Scientist: The target is 3-hydroxyacyl-ACP dehydratase from Dyadobacter: MLENDLYNIQNIAPTAEGVISEILINASHRIFQGHFPGSPVTPGVVQIGFVKAVLQRQLNRNVTLKQIRTCKFLEVLDPNKTPVINIQLKYKESESLDVVASGDFGGVTFFKMQATYL

The starting design is a 66-residue minibinder: DIEVYYLINPKEFEEYTKGIDRPIVFFLAKEGNKIYLVKVTLVKKDGKWKIKDIEVFLYDEFDENQ

This is the structural model for those sequences.
């Protein structure tokens, strides 16, 4: 389980259009030994995983990633420089779960994504 | 058909892997209605990256089983 091993959700709070959640990253996690030796970089799939984890906590159910419509990694997320990232999340639930999310801290945006879940 | 979600800038990859042995990279691949997490260990041979090892997981099960 990467959740509670690589990262932890510290809190989730409402915003005007959705929620915001604080994620704490374990910079000592073994995944950084190979990604990349001597220069830890949070993998993009892990950052996408933050969105899934916040969604599941917010909705109190499991969700399944169906499709990524867009995803942009704007800045490198070094877990030693930025051990905390805020996930901003908006969603609309119908036949599928449409999500718009971003990860940011200290005025820096690390990634933005639009995806659908089941 | 397989759709690949590339999740790292190639220029940043070259910068962060210069002079290191066996970096690990991750990407997502969609085939049909399923999304897979692909974990690749790379090795440099004759100035070119080659796959040393590849592991494929259902994306929604990877986080639960790691």
């Amino acid at each position: 389980m990467l959740e509670n091993d690589l990262y932890n959700i510290q809190n989730i709070a409402p915003t005007a259009e959705g929620v915001i959640s604080e994620i704490l990253i374990n910079a000592s996690h073994r995944i950084f030994q190979g990604h990349f030796p001597g220069s830890p970089v949070t993998p993009g799939v892990v950052q996408i995983g933050f969105v899934k984890a916040v969604l599941q906590r917010q909705l109190n159910r499991n969700v399944t990633l169906k499709q990524i419509r867009t995803c942009k990694f704007l800045e490198v997320l070094d877990p030693n420089k930025t051990p905390v990232i805020n996930i901003q999340l908006k969603y609309k639930e119908s036949e599928s779960l449409d999500v718009v999310a971003s990860g940011d801290f200290g005025g820096v945006t690390f990634f933005k994504m639009q995806a659908t879940y089941l | 058909d397989i759709e690949v979600y590339y999740l790292i800038n190639p220029k940043e990859f070259e910068e962060y892997t210069k002079g290191i042995d066996r970096p690990i990279v991750f990407f997502l691949a969609k085939e049909g209605n399923k999304i897979y997490l692909v974990k690749v260990t790379l090795v440099k041979k004759d100035g070119k990256w080659k796959i040393k090892d590849i592991e494929v997981f259902l994306y929604d099960e990877f986080d639960e089983n790691q």

What does the site look like?

Colleague: It is largely nonpolar. A target loop presents Phe36 to the binder's helix, the following loop and the second strand. Target Val45 meets binder Leu7, Phe26, Leu28 and Leu37. The target strand from Thr64 to Ile68 offers packing and backbone hydrogen bonds, and target Lys52 forms a salt bridge with binder Asp60. All these structures and outcomes are computed, with no experimental check.

Scientist: Each round compares a mutation with the baseline, the best design so far. Would you label Q66V beneficial, detrimental or neutral?

Colleague: Beneficial, by prediction, so it enters the baseline. Gln66, at the binder's C-terminus, makes a backbone hydrogen bond with target Met1, whereas valine only grazes that residue. Those contacts don't explain the gain.

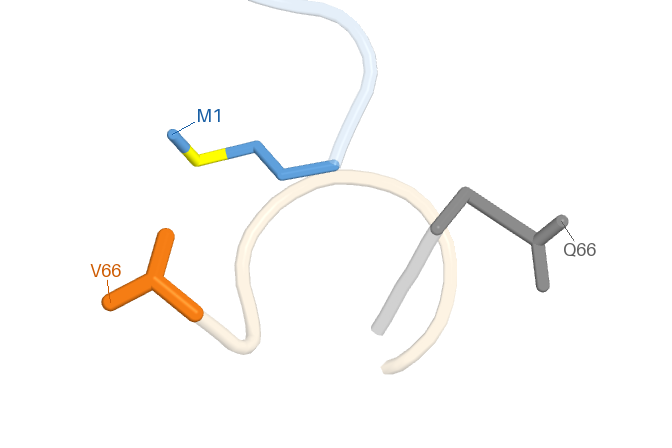
Q66V near target Met1, with the old binder laid onto the new pose, the old side chain gray, the new one orange and target residues blue. Only one of the repeated predictions is pictured each time, with dashes for its possible hydrogen bonds; a bond that most other predictions lack is treated as absent in the text.

Scientist: What is the expected binding outcome of Y59L relative to the baseline?

Colleague: Likely much impaired. Tyr59, on the binder's fourth strand, rests against target Leu65, and with leucine the binder has no reliable placement. Leucine is hydrophobic too, so the ring's reach or flat shape may be what matters.

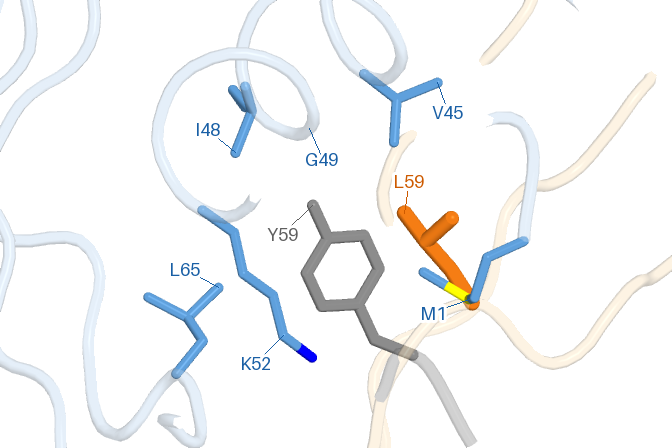
Y59L with target Val45, Ile48, Lys52 and Leu65.

Scientist: Is P23Q likely to harm binding?

Colleague: Yes, it is predicted to be very harmful. Pro23, in the loop before the binder's second strand, lies against target Phe36. The glutamine variant gives no trustworthy complex. Proline offers a nonpolar ring and restrains the backbone, and losing either could be costly.

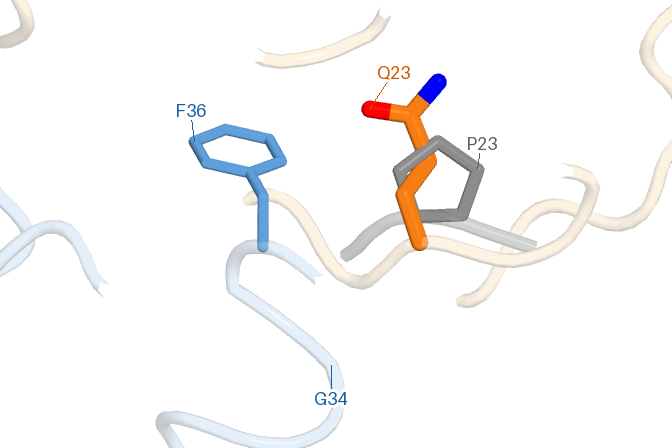
P23Q beside target Gly34 and Phe36.

Scientist: Is the V25Q variant predicted to improve on the baseline?

Colleague: No, it is a large step backward. Val25, on the binder's second strand, also touches target Phe36, and glutamine leaves the docking uncertain. A polar amide is probably a poor substitute for a compact, strand-favoring side chain next to that ring.

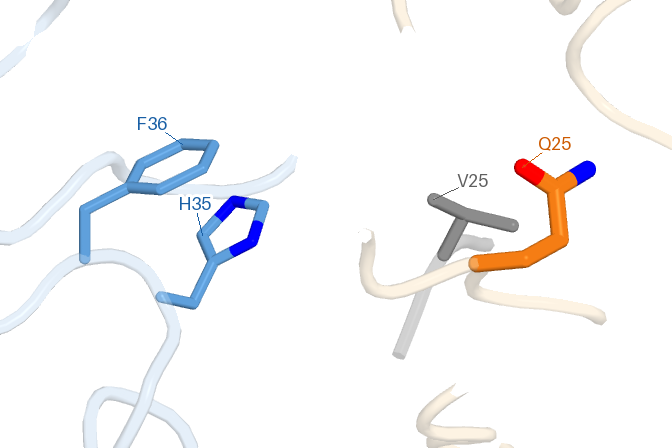
V25Q beside target His35 and Phe36.

Scientist: Does binding survive T17F intact?

Colleague: No, predicted binding weakens sharply. Thr17 meets target Phe36 from the binder's helix, and no dependable pose emerges with phenylalanine. Aromatic rings can pair well, but several binder residues already surround this one, so there may be no room.

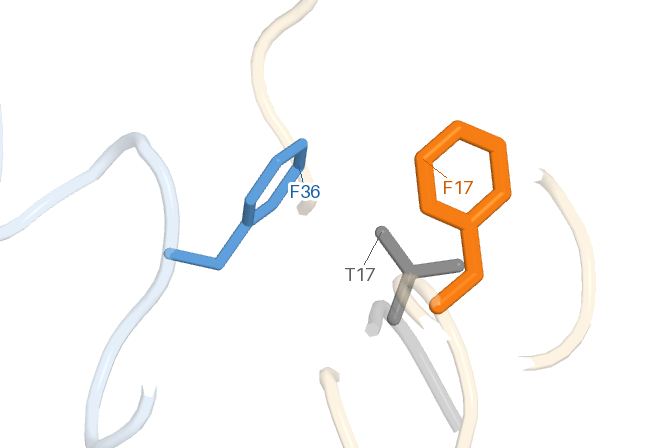
T17F next to target Phe36.

Scientist: Suppose K30R were present. Would this be a poorer binder?

Colleague: No, a better one in the prediction, and Arg30 joins Val66 in the baseline. From the binder's second strand, lysine and arginine both only brush target Lys66 and Gln67. Elsewhere, binder Glu3 gains a hydrogen bond to target Gln67, and binder Asp60 now packs against target Leu65 and hydrogen bonds to its backbone. With the charge unchanged, the benefit may come indirectly, from better seating along that target strand.

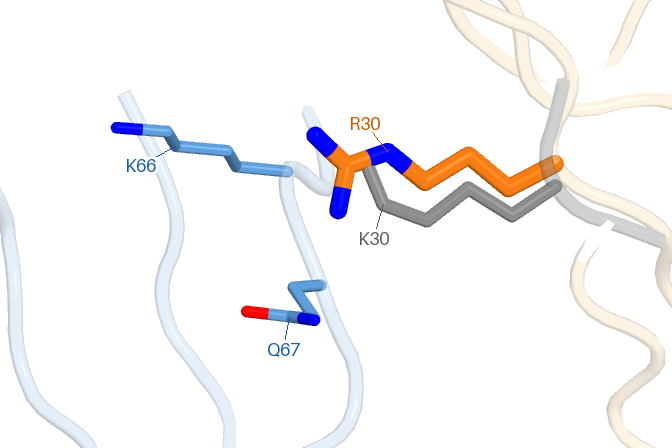
K30R near target Lys66 and Gln67.

Scientist: Which label fits F62I: beneficial, detrimental or neutral?

Colleague: Strongly detrimental, as modelled. In the baseline, Phe62 of the binder's tail lies against target Lys66 and Leu118. With isoleucine, the binder cannot be placed with confidence. A smaller, branched side chain may fail to span those two residues.

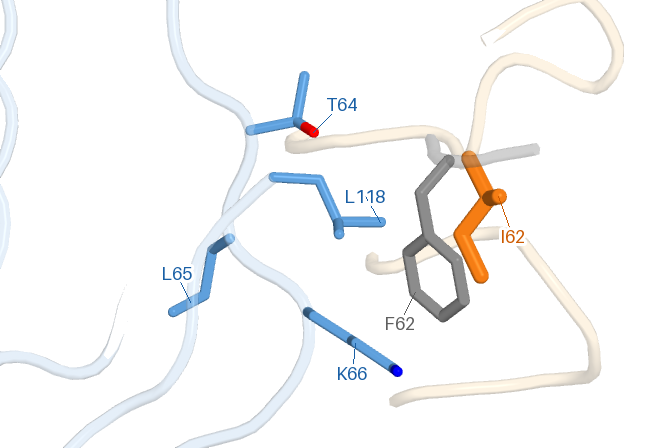
F62I laid onto the earlier design's pose, with target Thr64, Leu65, Lys66 and Leu118.

Scientist: Give me the expected outcome of I35Q against the baseline.

Colleague: Binding is likely to be severely impaired. Ile35, on the binder's third strand, contacts target Leu65 and Lys66, while the glutamine variant has no settled pose. Leucine and the hydrocarbon stem of lysine presumably suit a nonpolar neighbor better than an amide.

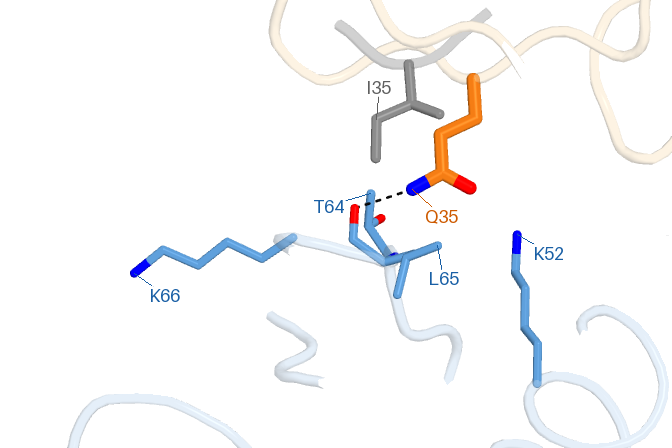
I35Q with target Lys52, Thr64, Leu65 and Lys66.

Scientist: Is F62E likely to be harmful?

Colleague: Yes, the predicted harm is large. Glutamate replaces the binder ring that covers target Lys66 and Leu118, and no credible complex results. Any attraction to the lysine seems insufficient. Since isoleucine also fares badly, I infer a need for broad aromatic packing.

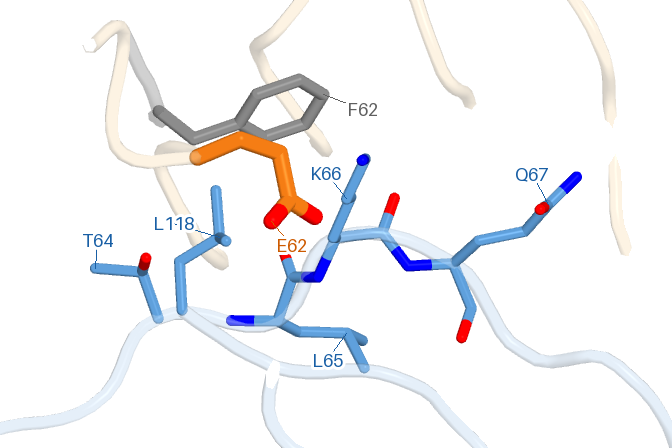
F62E laid onto the earlier design's pose, with target Leu65, Lys66, Gln67 and Leu118.

Scientist: Would I20V be predicted as an improvement?

Colleague: Yes, an improvement, and it is carried forward with Q66V and K30R. In the loop after the binder's helix, Ile20 touches target Phe36 and Pro37, while valine touches only Pro37. Removing one carbon may ease crowding around the target's ring while keeping a branched, nonpolar contact.

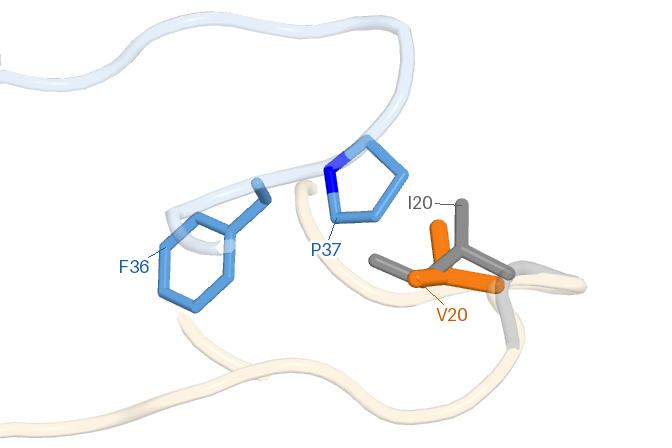
I20V beside target Phe36 and Pro37.

Scientist: Does binding come through V20P intact?

Colleague: No, it is expected to weaken greatly. Binder Val20 sits against target Pro37, but proline leaves the binding arrangement unresolved. The two are similar in size, so proline's restricted backbone and missing amide hydrogen may distort the loop.

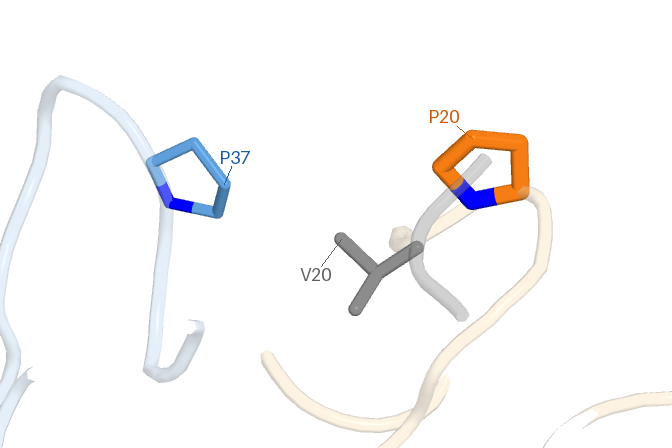
V20P next to target Pro37.

Scientist: Suppose the mutation were V20M. Would the binder be poorer?

Colleague: Yes, far poorer by prediction. Methionine contacts target Phe36 in place of Pro37. Meanwhile, binder Val25 loses target Phe36, binder Ile24 loses its backbone hydrogen bond with target Gly34, and binder Asp60 stops packing against target Leu65. The longer chain seems to displace its neighbors, which fits the crowding suggested for isoleucine.

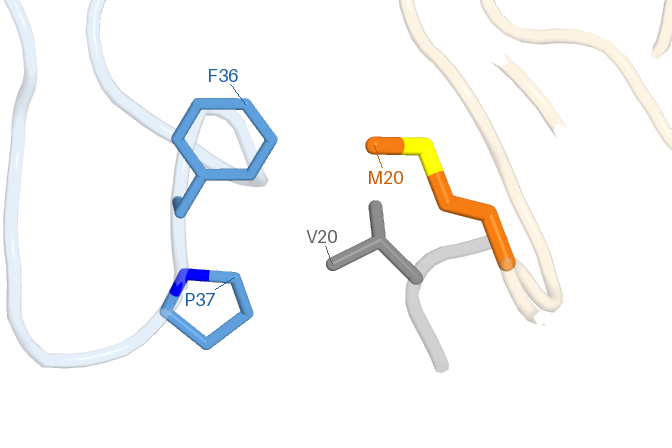
V20M beside target Phe36 and Pro37.

Scientist: Choose a label for Y5L: beneficial, detrimental or neutral.

Colleague: Detrimental, by a wide computed margin. Tyr5, on the binder's first strand, packs against target Ile68 and hydrogen bonds to its backbone. The leucine variant has no convincing pose. It lacks both the ring and the hydroxyl, so either loss could be responsible.

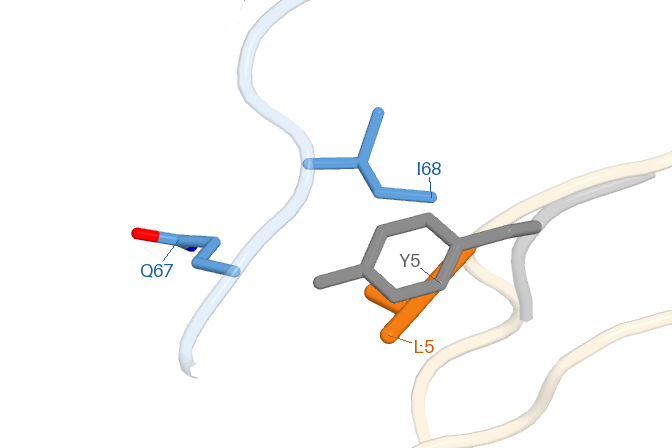
Y5L laid onto the earlier design's pose, with target Gln67 and Ile68.

Scientist: How is E12K expected to bind relative to the baseline?

Colleague: Likely less well. Either side chain on the binder's helix touches target Val76. Binder Ile8 picks up target Phe36, and binder Phe62 picks up target Leu2, but the Glu3 and Asp60 contacts that the binder gained with K30R disappear. The charge reversal may shift the whole binder, though the local contact doesn't show why.

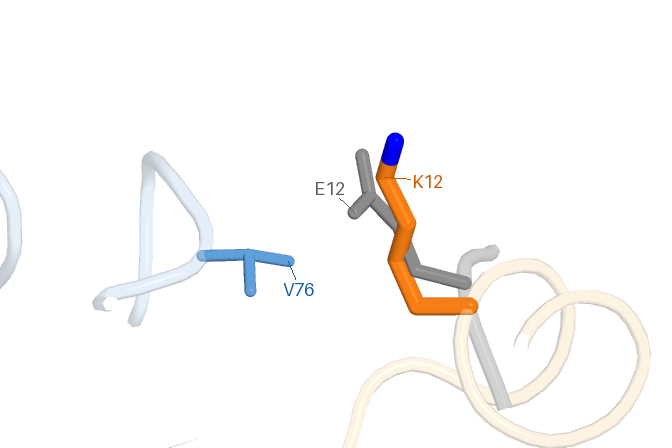
E12K next to target Val76.

Scientist: Is L7S likely to hurt binding?

Colleague: Yes, it is predicted to be harmful. From a binder loop, Leu7 nestles among target Gly44, Val45, Ile48 and Phe73. Serine only skims target Pro43, Gly44 and Phe73, and is probably too small and polar for this patch. The contacts gained with K30R are lost again. New ones, from binder Ile8 to target Phe36 and from binder Phe62 and Asp63 to target Leu2, do not appear to compensate.

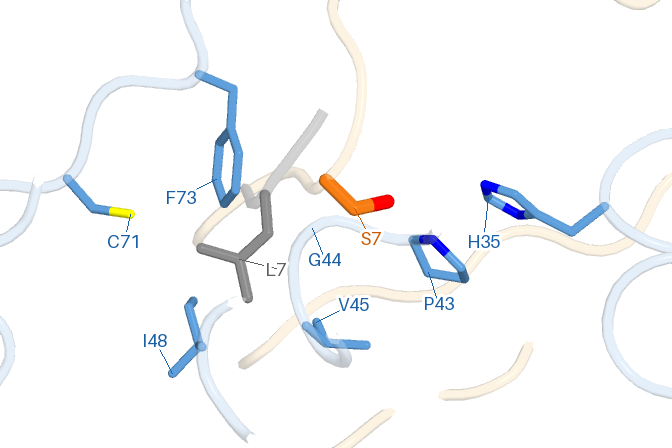
L7S with target Pro43, Gly44, Val45, Ile48 and Phe73.

Scientist: Against this target, is I24T predicted to be an improvement?

Colleague: No, a major step backward. Ile24, on the binder's second strand, lies against target Gly34, and its backbone hydrogen bonds to target Gly34 and His35. With threonine, the binder's position becomes doubtful. Threonine could in principle keep those bonds, which suggests that the larger nonpolar side chain helps hold them in place.

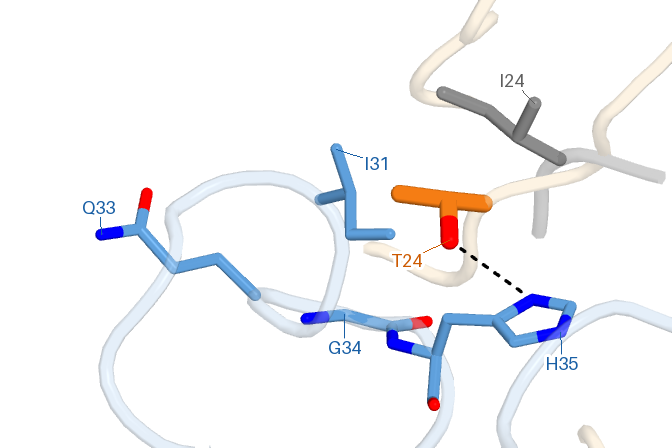
I24T with target Ile31, Gln33, Gly34 and His35.

Scientist: Does binding stay intact with P23K?

Colleague: No, modelled binding falls steeply. Lysine removes the binder proline that rests on target Phe36, and no reliable docking is found. Glutamine behaves the same way, so losing proline probably matters more than adding charge.

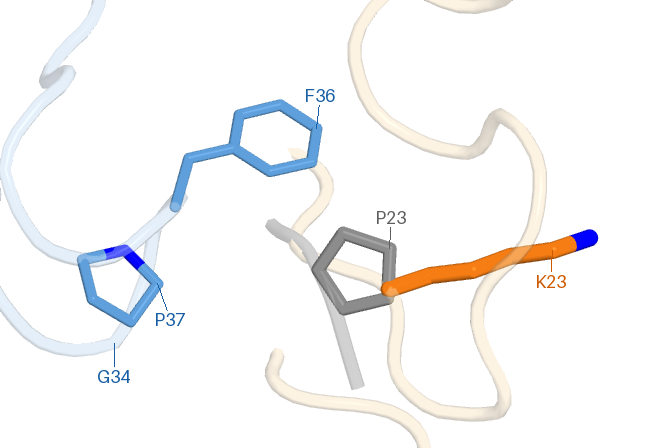
P23K near target Gly34, Phe36 and Pro37.

Scientist: With L37F present, would this become a poorer binder?

Colleague: Yes, a much poorer one, as predicted. Both residues reach target Val45 from the binder's third strand, but phenylalanine costs the contacts gained with K30R. The binder's tail also shifts, with Phe62, Asp63 and Val66 touching target Leu2, Met1 and Ile31, respectively. The extra bulk may prevent close seating along the target strand.

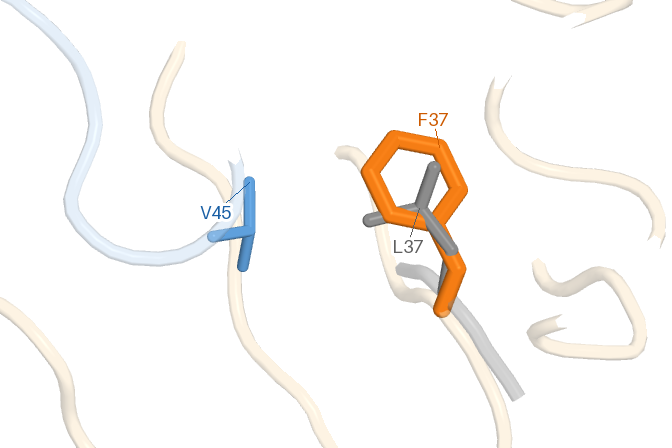
L37F next to target Val45.

Scientist: Which design comes out best overall?

Colleague: The one carrying K30R/I20V/Q66V, which is predicted to bind far better than the start and has a confidently modelled interface: DIEVYYLINPKEFEEYTKGVDRPIVFFLAREGNKIYLVKVTLVKKDGKWKIKDIEVFLYDEFDENV

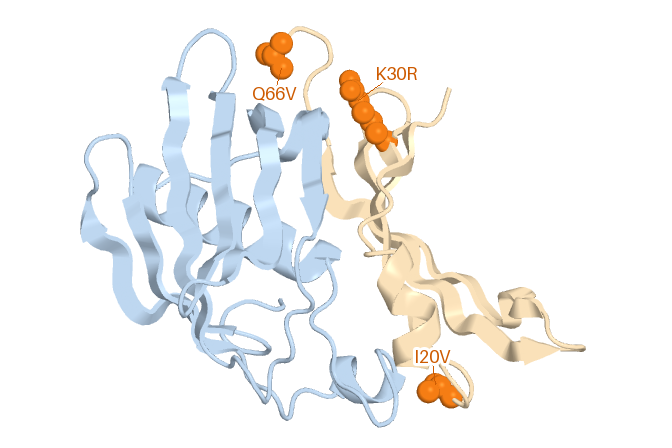
The whole final complex, with the target pale blue, the binder pale orange and the side chains changed by I20V/K30R/Q66V as orange spheres.

Scientist: What does this target want from a binder?

Colleague: The predictions favor a closely fitted, mostly nonpolar cradle for target Phe36, made of binder Phe13, Tyr16, Thr17, Pro23 and Val25. Beside it, they favor a small branched residue at binder position 20 against target Pro37, and isoleucine at binder position 24, where the backbones hydrogen bond. Around target Val45, they favor leucine at binder positions 7 and 37, alongside binder Phe26 and Leu28, which no round varies.

Along the target strand, they favor aromatic rings at binder positions 5, 59 and 62, a nonpolar residue at 35 and arginine at 30. Binder Glu3 and Asp60 supply polar contacts there. On the binder's helix, glutamate is preferred to lysine at 12, and at its C-terminus valine is preferred to glutamine, ending up against target Leu118.

The predictions disfavor polar replacements at the nonpolar contacts, aliphatic replacements for those three rings, extra bulk at binder positions 17, 20 and 37, and proline at 20. An added contact is no guarantee of better predicted binding, especially when it comes at the expense of hydrogen bonds to the target's backbone.